# Designing an antibody against a Chloroflexota response regulator

The target is a response regulator from Chloroflexota, possibly one domain of it, and its residues carry no prefix: MADAIMIVDDDRDFRTTLHEISQDEGWGVVSTEDGYQAIQLASMSPFDLVFMDIRMPGIDGVETFLKIKETLPECMVVMMTGHADQSLIKKALREGAITCLRKPVSIEQVLEIASKALPQR

The starting antibody Fv has heavy (H:) and light (L:) chains, each numbered sequentially: VH: QVQLVESGGGLVKPGGSLRLSCAASGFLIVFFSMTWIRQAPGQGLEWVSYISAGGSDIYYADSVKGRFTISRDNAKNSLFLQMNSLRVEDTAVYYCARGIYEPILDVWGQGTTVTVSS VL: DIQMTQSPSSLSASVGDRVTITCRASQSISEYLNWYQQKPGKAPKLLIYAADFLHSGVPSRFSGSGSGTDFTLTISSLQPEDFATYYCQQEYDLESVTFGQGTRLEIK

Modelled complex:
């Protein structure tokens, strides 16, 4: 599979920097700020790993994850939270998110997770 | 099968040092925060130290601050606790545990015993 | 530090009884409270997190409630395998996580 990672985060600088570095590392990366667009992208291409902002304008990260899970049930989802909402965090974990990470989630952390969780070479 | 296994405990004199290891299998620690907890003989649980999944947030209980150092090696899928300047009151079973969000500790090892005695 | 006080320190009950264990925080911790069960000679295991969310694989006879300073763990119909010590743990202050002193449950 060419595209392995989706980044769903409303922070433009984070998305841009991670996208550029991931292309240099040779991973297929898709990024979006919009949970509805993330659902659409998941319906069009398989992803192995998603980093998902738990709070987004419109649809939140947990609802986005539930919709993505309908089409990609084996996809690994890591939630990112900047202002923890216990009810959203608990719902995400109940529904099968791997973990929730407190923002800021560094680029180095994303790359290390991807390198360990995804097949390489 | 998800598992954590501690090692490195033993008998040491006051002022001595030990290094505990915690090896994970069945999951990758890179996704999770990790925590050390201890339990003195006949006593309750006492939190010792925490390290975030990214390693950027590290916290210690006041009783061990400056003497203990938590670290993780994601390549070896292992957590460590360096214990220096040991005291008799550090005698305990030491557990490692993984956190699925901060210290919601859903997987625990079976513990390794540290005895600090003259 | 946030002090966590469990009550009672110990109790005896019969199989089939409804058992209630309480945990009180020295300041509001919202719902950042977890419950653990520890059987003799074993590591603790997670029962409940976020005050009332039952962890996967935990029997439905266990339930949690509370918010703020007062929290309760309930076993609706005590079973012989529920003999254990129970601990609450706050995670409201991530820089100083604390456990309650424990409640030892004995089966008559």
């Amino acid at each position: 599979m060419a595209d392995a990672i989706m980044i769903v985060d409303d922070d433009r600088d984070f998305r841009t920097t991670l996208h550029e570095i991931s292309q240099d590392e040779g991973w297929g990366v898709v990024s979006t700020e919009d949970g509805y667009q993330a659902i659409q992208l998941a319906s069009m291409s398989p992803f192995d790993l998603v980093f998902m902002d738990i709070r987004m304008p419109g649809i939140d990260g947990v609802e986005t994850f539930l919709k993505i899970k309908e089409t990609l049930p084996e996809c690994m989802v890591v939630m990112m939270t900047g202002h923890a909402d216990q009810s959203l965090i608990k719902k995400a974990l109940r529904e099968g998110a791997i973990t929730c990470l407190r923002k800021p989630v560094s680029i180095e952390q994303v790359l290390e997770i991807a390198s360990k969780a995804l097949p390489q070479r | 099968q998800v598992q954590l296994v501690e090692s490195g405990g033993g008998l040491v004199k006051p002022g001595g040092s030990l290094r505990l290891s915690c090896a994970a299998s069945g999951f990758l620690i890179v996704f999770f925060s990790m925590t050390w907890i201890r339990q003195a003989p006949g006593q309750g649980l006492e939190w010792v130290s925490y390290i975030s999944a990214g390693g950027s947030d590290i916290y210690y209980a006041d009783s061990v601050k400056g003497r203990f150092t938590i670290s993780r090696d994601n390549a070896k899928n292992s957590l460590f606790l360096q214990m220096n300047s040991l005291r008799v009151e550090d005698t305990a079973v030491y557990y490692c545990a993984r956190g699925i969000y901060e210290p919601i500790l859903d997987v625990w090892g079976q513990g390794t015993t540290v005895t600090v005695s003259s | 530090d946030i002090q966590m006080t469990q009550s009672p320190s110990s109790l005896s009950a019969s199989v089939g009884d409804r058992v209630t264990i309480t945990c009180r925080a020295s300041q509001s911790i919202s719902e950042y409270l977890n419950w653990y069960q520890q059987k003799p000679g074993k590591a603790p295991k997670l029962l409940i997190y976020a005050a009332d969310f039952l962890h996967s694989g935990v029997p439905s006879r266990f339930s949690g409630s509370g918010s703020g300073t007062d929290f309760t763990l309930t076993i609706s119909s005590l079973q012989p395998e529920d003999f254990a010590t129970y601990y609450c743990q706050q995670e409201y202050d991530l820089e100083s996580v604390t456990f309650g002193q424990g409640t030892r449950l004995e089966i008559k």

All structures and binding outcomes here are computed by a prediction model, not measured in a laboratory.

## Trial 1

Q: What does H:L28->S/H:F31->M do to the starting design?

A: The variant is predicted to bind worse. In CDR-H1, H:L28 rests against helix residues K116 and A117, which serine only grazes. Methionine keeps most of H:F31's contacts, including I98, T99, I113 and A117, but trades V78 for M76. Reduced nonpolar contact may be the cost, though either mutation could be responsible. The starting design remains the incumbent.

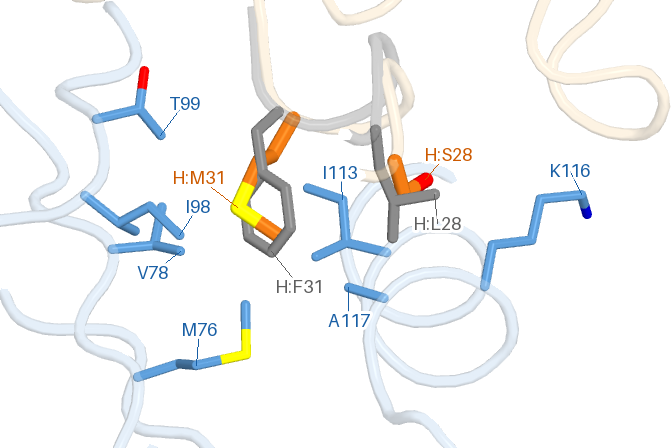
H:L28->S/H:F31->M near target V78, I98, K116 and A117, with old side chains gray, new ones orange and target residues blue. The close-ups each come from a single predicted structure, whose polar contacts are dashed; the description keeps to bonds found in a majority of the models.

## Trial 2

Q: How does H:G54->D/H:Y101->F fare?

A: Computed binding goes up. In CDR-H2, aspartate lies against Q109, which glycine hardly reached. In CDR-H3, phenylalanine keeps tyrosine's contacts with T81, I89 and C100, and shedding the hydroxyl may suit this largely nonpolar patch. The credit cannot be divided, and both mutations enter the new incumbent.

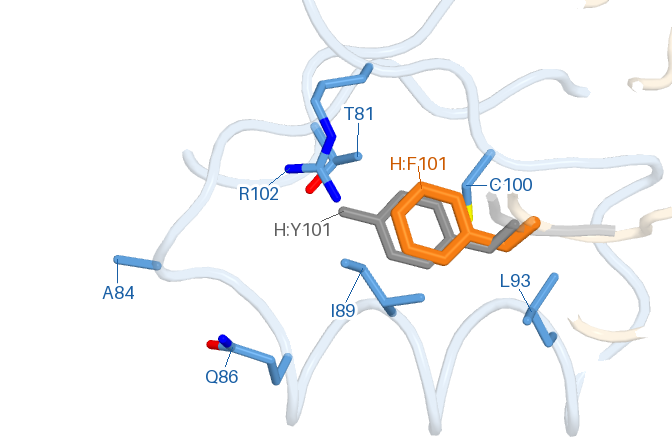
H:Y101->F with target T81, I89 and C100.

## Trial 3

Q: What follows from H:L28->T/L:F53->V?

A: Predicted binding is about the same, so the incumbent stays. Threonine loses A117 and only brushes K116, while valine in CDR-L2 still meets K90 and R94. Elsewhere, H:F31 gains contact with M76 and a backbone hydrogen bond to T99, and H:F101 reaches R102. These gains may offset the lost contact.

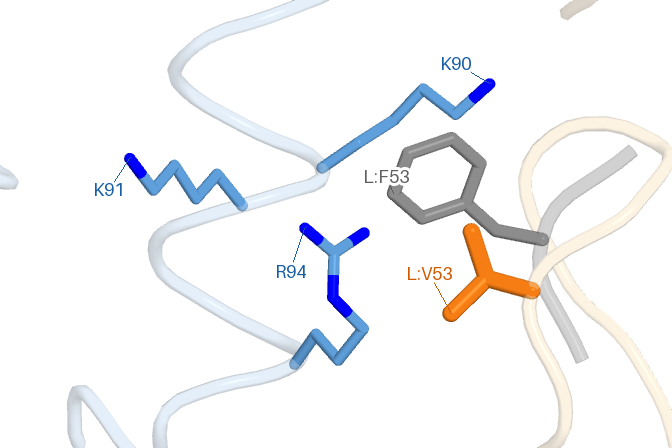
L:F53->V with target K90 and R94.

## Trial 4

Q: How does H:V30->K/L:E31->Y/L:F53->V compare with the incumbent?

A: It is predicted to bind far worse and is dropped. The model cannot place it reliably, so only the old contacts offer clues. H:V30 nestles against E112, I113 and K116, where lysine may be too long. Tyrosine cannot reproduce the salt bridge from L:E31, in CDR-L1, to K90. Since L:F53->V was tolerated in trial 3, the other mutations are likelier causes.

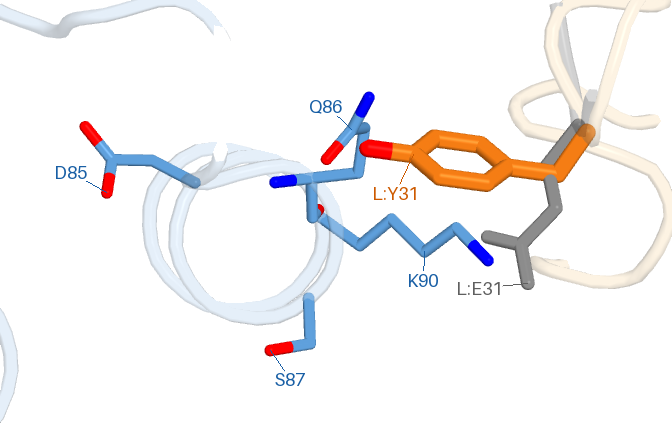
L:E31->Y, overlaid on the earlier pose, with target Q86 and K90.

## Trial 5

Q: What is the effect of H:L28->W/H:G99->M/L:F53->Q?

A: Computed binding falls sharply, and no trustworthy pose emerges. Tryptophan adds bulk where leucine meets K116 and A117. Methionine adds a side chain to CDR-H3 where glycine skims T99, and polar glutamine replaces the ring beside K90 and R94. Crowding is plausible but unproven. The incumbent holds.

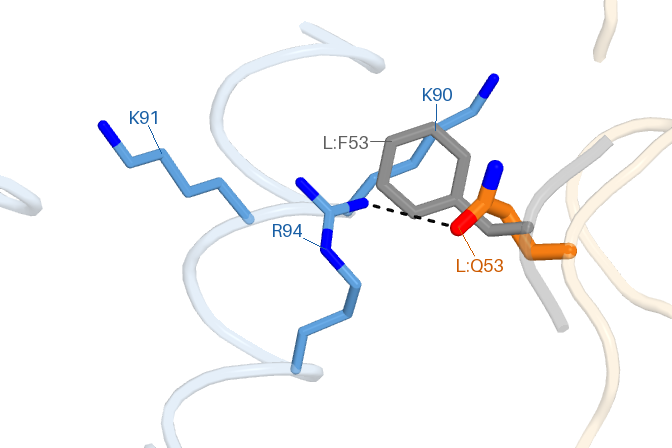
L:F53->Q with target K90 and R94.

## Trial 6

Q: What happens with H:V30->Y/L:F53->W?

A: The pair is far inferior by the score and is discarded. Its binding position is uncertain. Both mutations enlarge residues that already touch target helices, H:V30 at E112, I113 and K116, and L:F53 at K90 and R94. A tyrosine ring may not fit where compact valine sits.

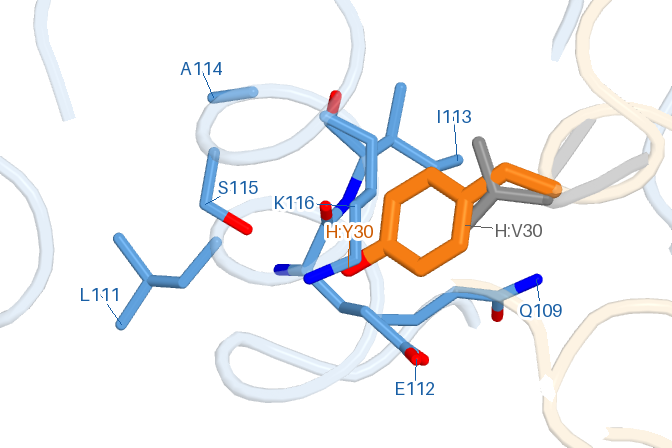
H:V30->Y, superposed on the earlier pose, with target E112, I113 and K116.

## Trial 7

Q: Does H:F31->W/L:F53->M change predicted binding?

A: It is predicted to weaken binding greatly, leaving no dependable pose. H:F31 occupies a hydrophobic pocket formed by L49, V78, I98, T99, I113 and A117, which tryptophan might overfill. Methionine also removes the ring next to K90 and R94, so the cause remains open. Neither mutation is kept.

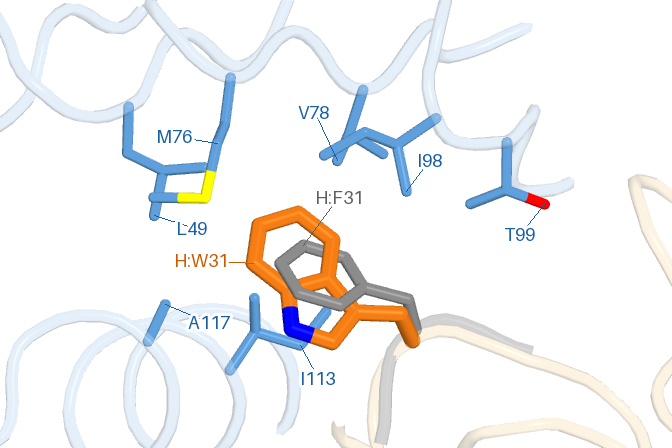
H:F31->W with target L49, V78, I98, I113 and A117.

## Trial 8

Q: Where does H:V30->L/H:D54->G leave the design?

A: The variant is predicted to bind much worse, and the incumbent stands. Its placement is unreliable. Glycine removes the side chain that has met Q109 since trial 2. Leucine is as nonpolar as valine but longer and differently branched, so shape may matter against E112, I113 and K116.

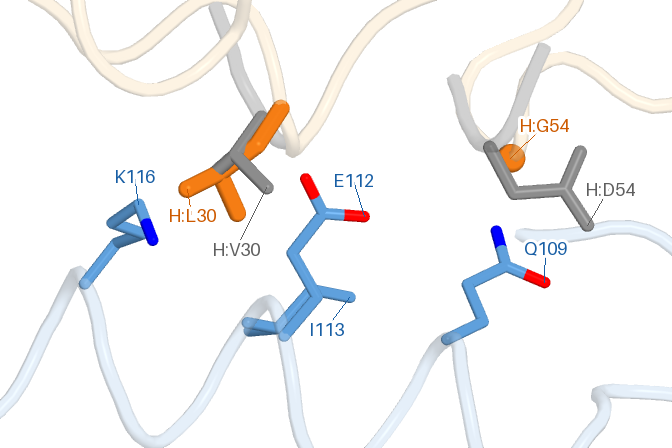
H:V30->L/H:D54->G with target Q109, E112, I113 and K116.

## Trial 9

Q: What does H:A53->S/H:I100->L bring?

A: This pair is superior by the score and joins the incumbent. In CDR-H2, alanine only grazed L101 and Q109, whereas serine hydrogen-bonds to Q109. Leucine preserves isoleucine's contact with L93 and the backbone hydrogen bond to T99. Meanwhile, H:F101 gains R102 and H:F31 loses contact with T99. The new hydrogen bond is a plausible contributor, though it is not tested alone.

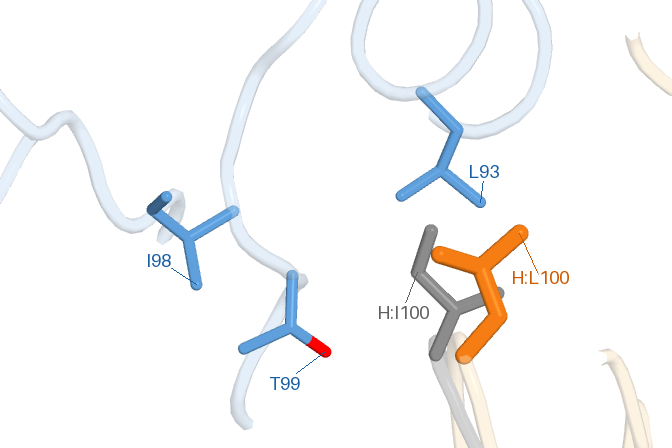
H:I100->L with target L93, I98 and T99.

## Trial 10

Q: How does H:E102->Q/L:F53->E turn out?

A: Computed binding goes down, and the pair is set aside. Neutral glutamine gives up the salt bridge from CDR-H3 to R102, while L:E53 forms one with R94 and still touches K90. The backbone hydrogen bond to T99 passes from H:L100 to H:F101, and L:A50 loses its backbone hydrogen bond to K90. The new charge pair apparently cannot cover the losses.

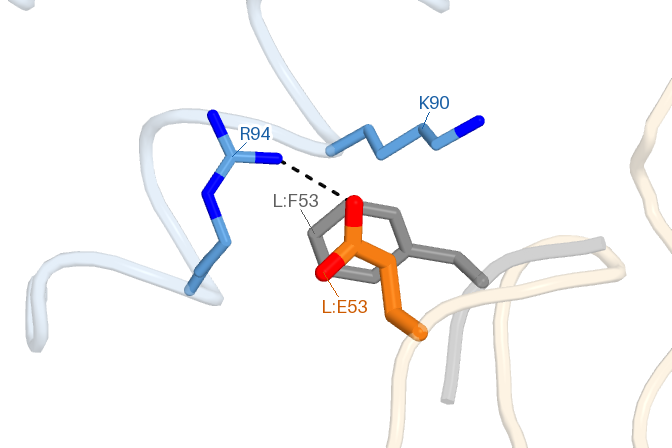
L:F53->E with target K90 and R94.

## Trial 11

Q: What comes of H:F31->G/H:S53->D/L:F53->Q?

A: Predicted binding drops steeply, so the incumbent is retained. Glycine vacates the pocket lined by V78, I98, I113 and A117, and the antibody shifts. H:L28 moves from A117 to I98, and H:V30 loses E112 and K116. H:D53 pairs with R102 in place of serine's bond to Q109, while L:Q53 makes no lasting contact. The shift suggests that H:F31 anchors the pose, although the other mutations may contribute.

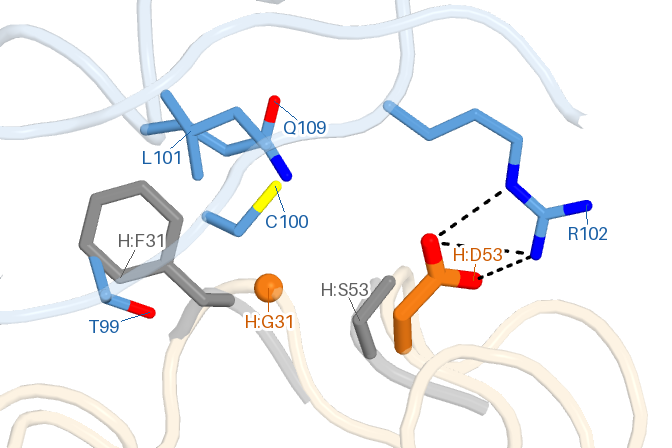
H:F31->G/H:S53->D with target T99, R102 and Q109, the old binder overlaid on the new pose.

## Trial 12

Q: What is predicted for H:V30->W/H:L100->N/L:A50->S?

A: The variant is predicted to bind far worse and is not adopted. The model finds no convincing pose. Tryptophan puts a large ring system in valine's place against I113 and its neighbours. Asparagine offers a polar group to nonpolar L93, and serine adds a hydroxyl where L:A50, in CDR-L2, meets K90. Any of these could hurt.

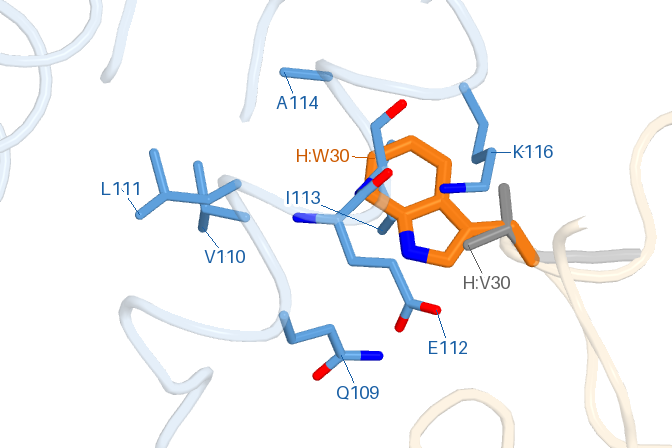
H:V30->W, laid onto the earlier pose, with target E112, I113 and K116.

## Trial 13

Q: How does H:P103->G/L:Y49->W/L:L54->P perform?

A: It is predicted to strengthen binding, and all three mutations pass into the incumbent. Framework residue L:Y49 touched L93, and the broader tryptophan covers K90 as well, plausibly using the nonpolar stem of that lysine. The other two positions make no persistent target contact before or after. They might alter loop shape, but contacts cannot reveal their share.

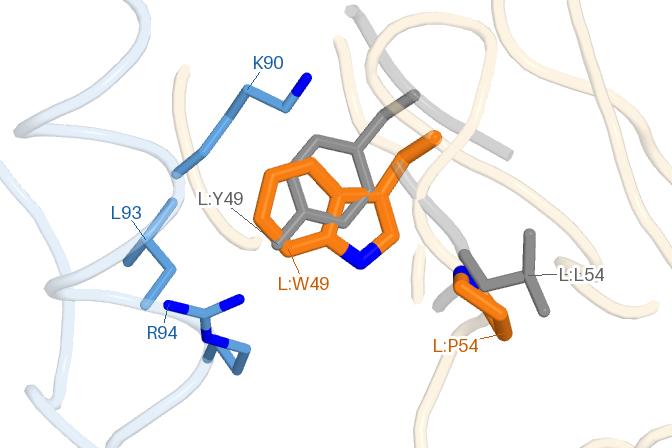
L:Y49->W/L:L54->P with target K90, L93 and R94.

## Trial 14

Q: What results from H:F32->T/H:D54->H/L:A50->W?

A: The combination is inferior by the score and goes no further. Threonine loses H:F32's contacts with loop residues I98 and T99. Histidine still meets Q109, and tryptophan extends alanine's reach from K90 to Q86 and I89. H:F31 gains contact and a backbone hydrogen bond with T99, while H:L100 loses its bond there. Uncovering the loop may outweigh the added helix contact.

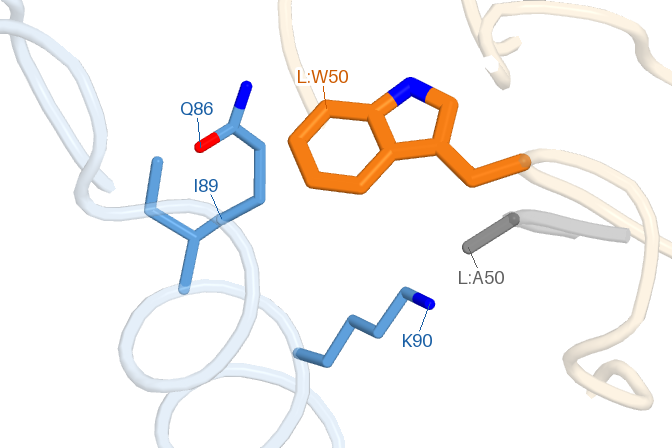
L:A50->W with target Q86, I89 and K90.

## Trial 15

Q: What does H:V30->Y/L:Y32->D do?

A: Computed binding goes down heavily, and the incumbent is unchanged. No pose is reliable. In CDR-L1, short, charged aspartate replaces the ring resting on Q86. Tyrosine again replaces H:V30, as in trial 6, and a similar result with a different partner mutation adds to the suspicion of crowding near I113.

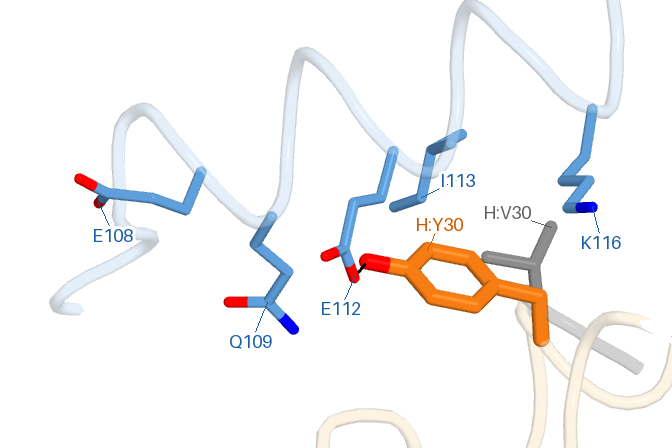
H:V30->Y with target E112, I113 and K116.

## Trial 16

Q: How does the incumbent respond to H:V30->L/H:F101->L?

A: The pair is predicted to weaken binding greatly and is rejected. H:L30 keeps I113 and K116 but loses E112, and H:L101 keeps I89 and C100 but loses R102. H:E102 also fits less closely against R102, and H:L100 loses its backbone hydrogen bond to T99. Both mutations preserve hydrophobicity, which suggests that shape matters at one or both sites.

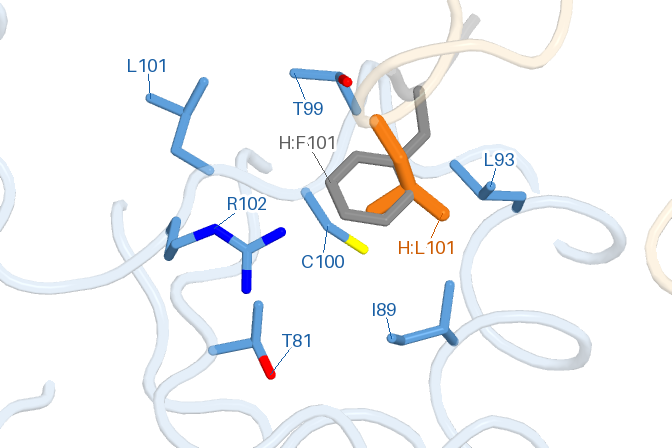
H:F101->L with target I89, C100 and R102.

## Trial 17

Q: What is the outcome of H:L28->K/L:D52->Y?

A: The variant is far inferior by the score, with no credible pose, and the incumbent stays. Lysine brings a positive charge to where H:L28 meets K116, inviting repulsion. Tyrosine removes the salt bridge from L:D52, in CDR-L2, to K90. Either electrostatic change could explain the result.

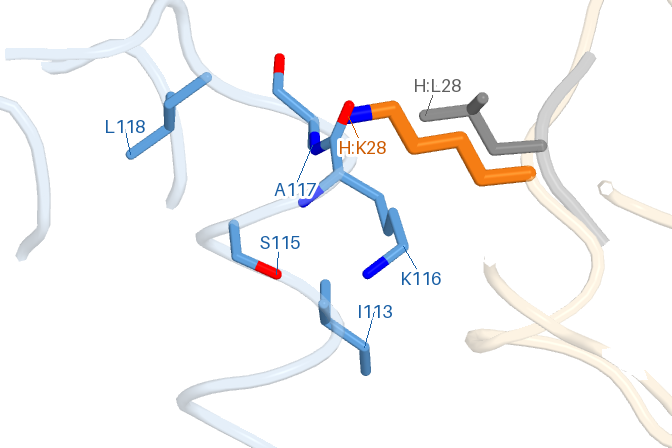
H:L28->K, placed on the earlier pose, with target K116 and A117.

## What this target wants from a binder

The best design is the incumbent from trial 13, carrying H:A53->S/H:G54->D/H:I100->L/H:Y101->F/H:P103->G/L:Y49->W/L:L54->P. It has a confidently modelled interface and is predicted to bind far better than the start.

Its sequence is: VH: QVQLVESGGGLVKPGGSLRLSCAASGFLIVFFSMTWIRQAPGQGLEWVSYISSDGSDIYYADSVKGRFTISRDNAKNSLFLQMNSLRVEDTAVYYCARGLFEGILDVWGQGTTVTVSS VL: DIQMTQSPSSLSASVGDRVTITCRASQSISEYLNWYQQKPGKAPKLLIWAADFPHSGVPSRFSGSGSGTDFTLTISSLQPEDFATYYCQQEYDLESVTFGQGTRLEIK

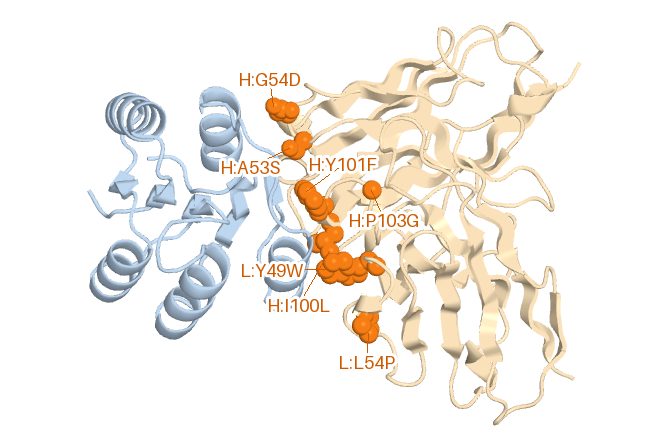
The whole final complex, with the target pale blue, the binder pale orange and side chains that differ from the start as orange spheres.

The predictions favor a nonpolar centre, with H:F31 in the pocket of L49, V78, I98, I113 and A117, and H:F32 over I98 and T99. Compact H:V30 and nonpolar H:L28 lie along the adjoining helix. In CDR-H3, the favored arrangement has H:L100 against L93, with a backbone hydrogen bond to T99, and the H:F101 ring across I89, C100 and R102. The light chain adds aromatic cover, with L:W49 on K90 and L93, L:Y32 on Q86 and L:F53 on R94, although valine can be tolerated at that last position.

Around this centre, the predictions favor matched polar partners. H:S53 and H:D54 meet Q109, and framework H:N74 hydrogen-bonds to E112. Acidic H:E102 pairs with R102, while L:E31 and L:D52 pair with K90.

Because mutations always come in groups, the cautions are inferences. The predictions disfavor enlarging H:V30, as every variant that does so scores far worse. They also argue against resizing H:F31, removing the rings of H:F32 or H:F101, placing bulk or positive charge at H:L28, and giving up the acidic partners of K90 and R102.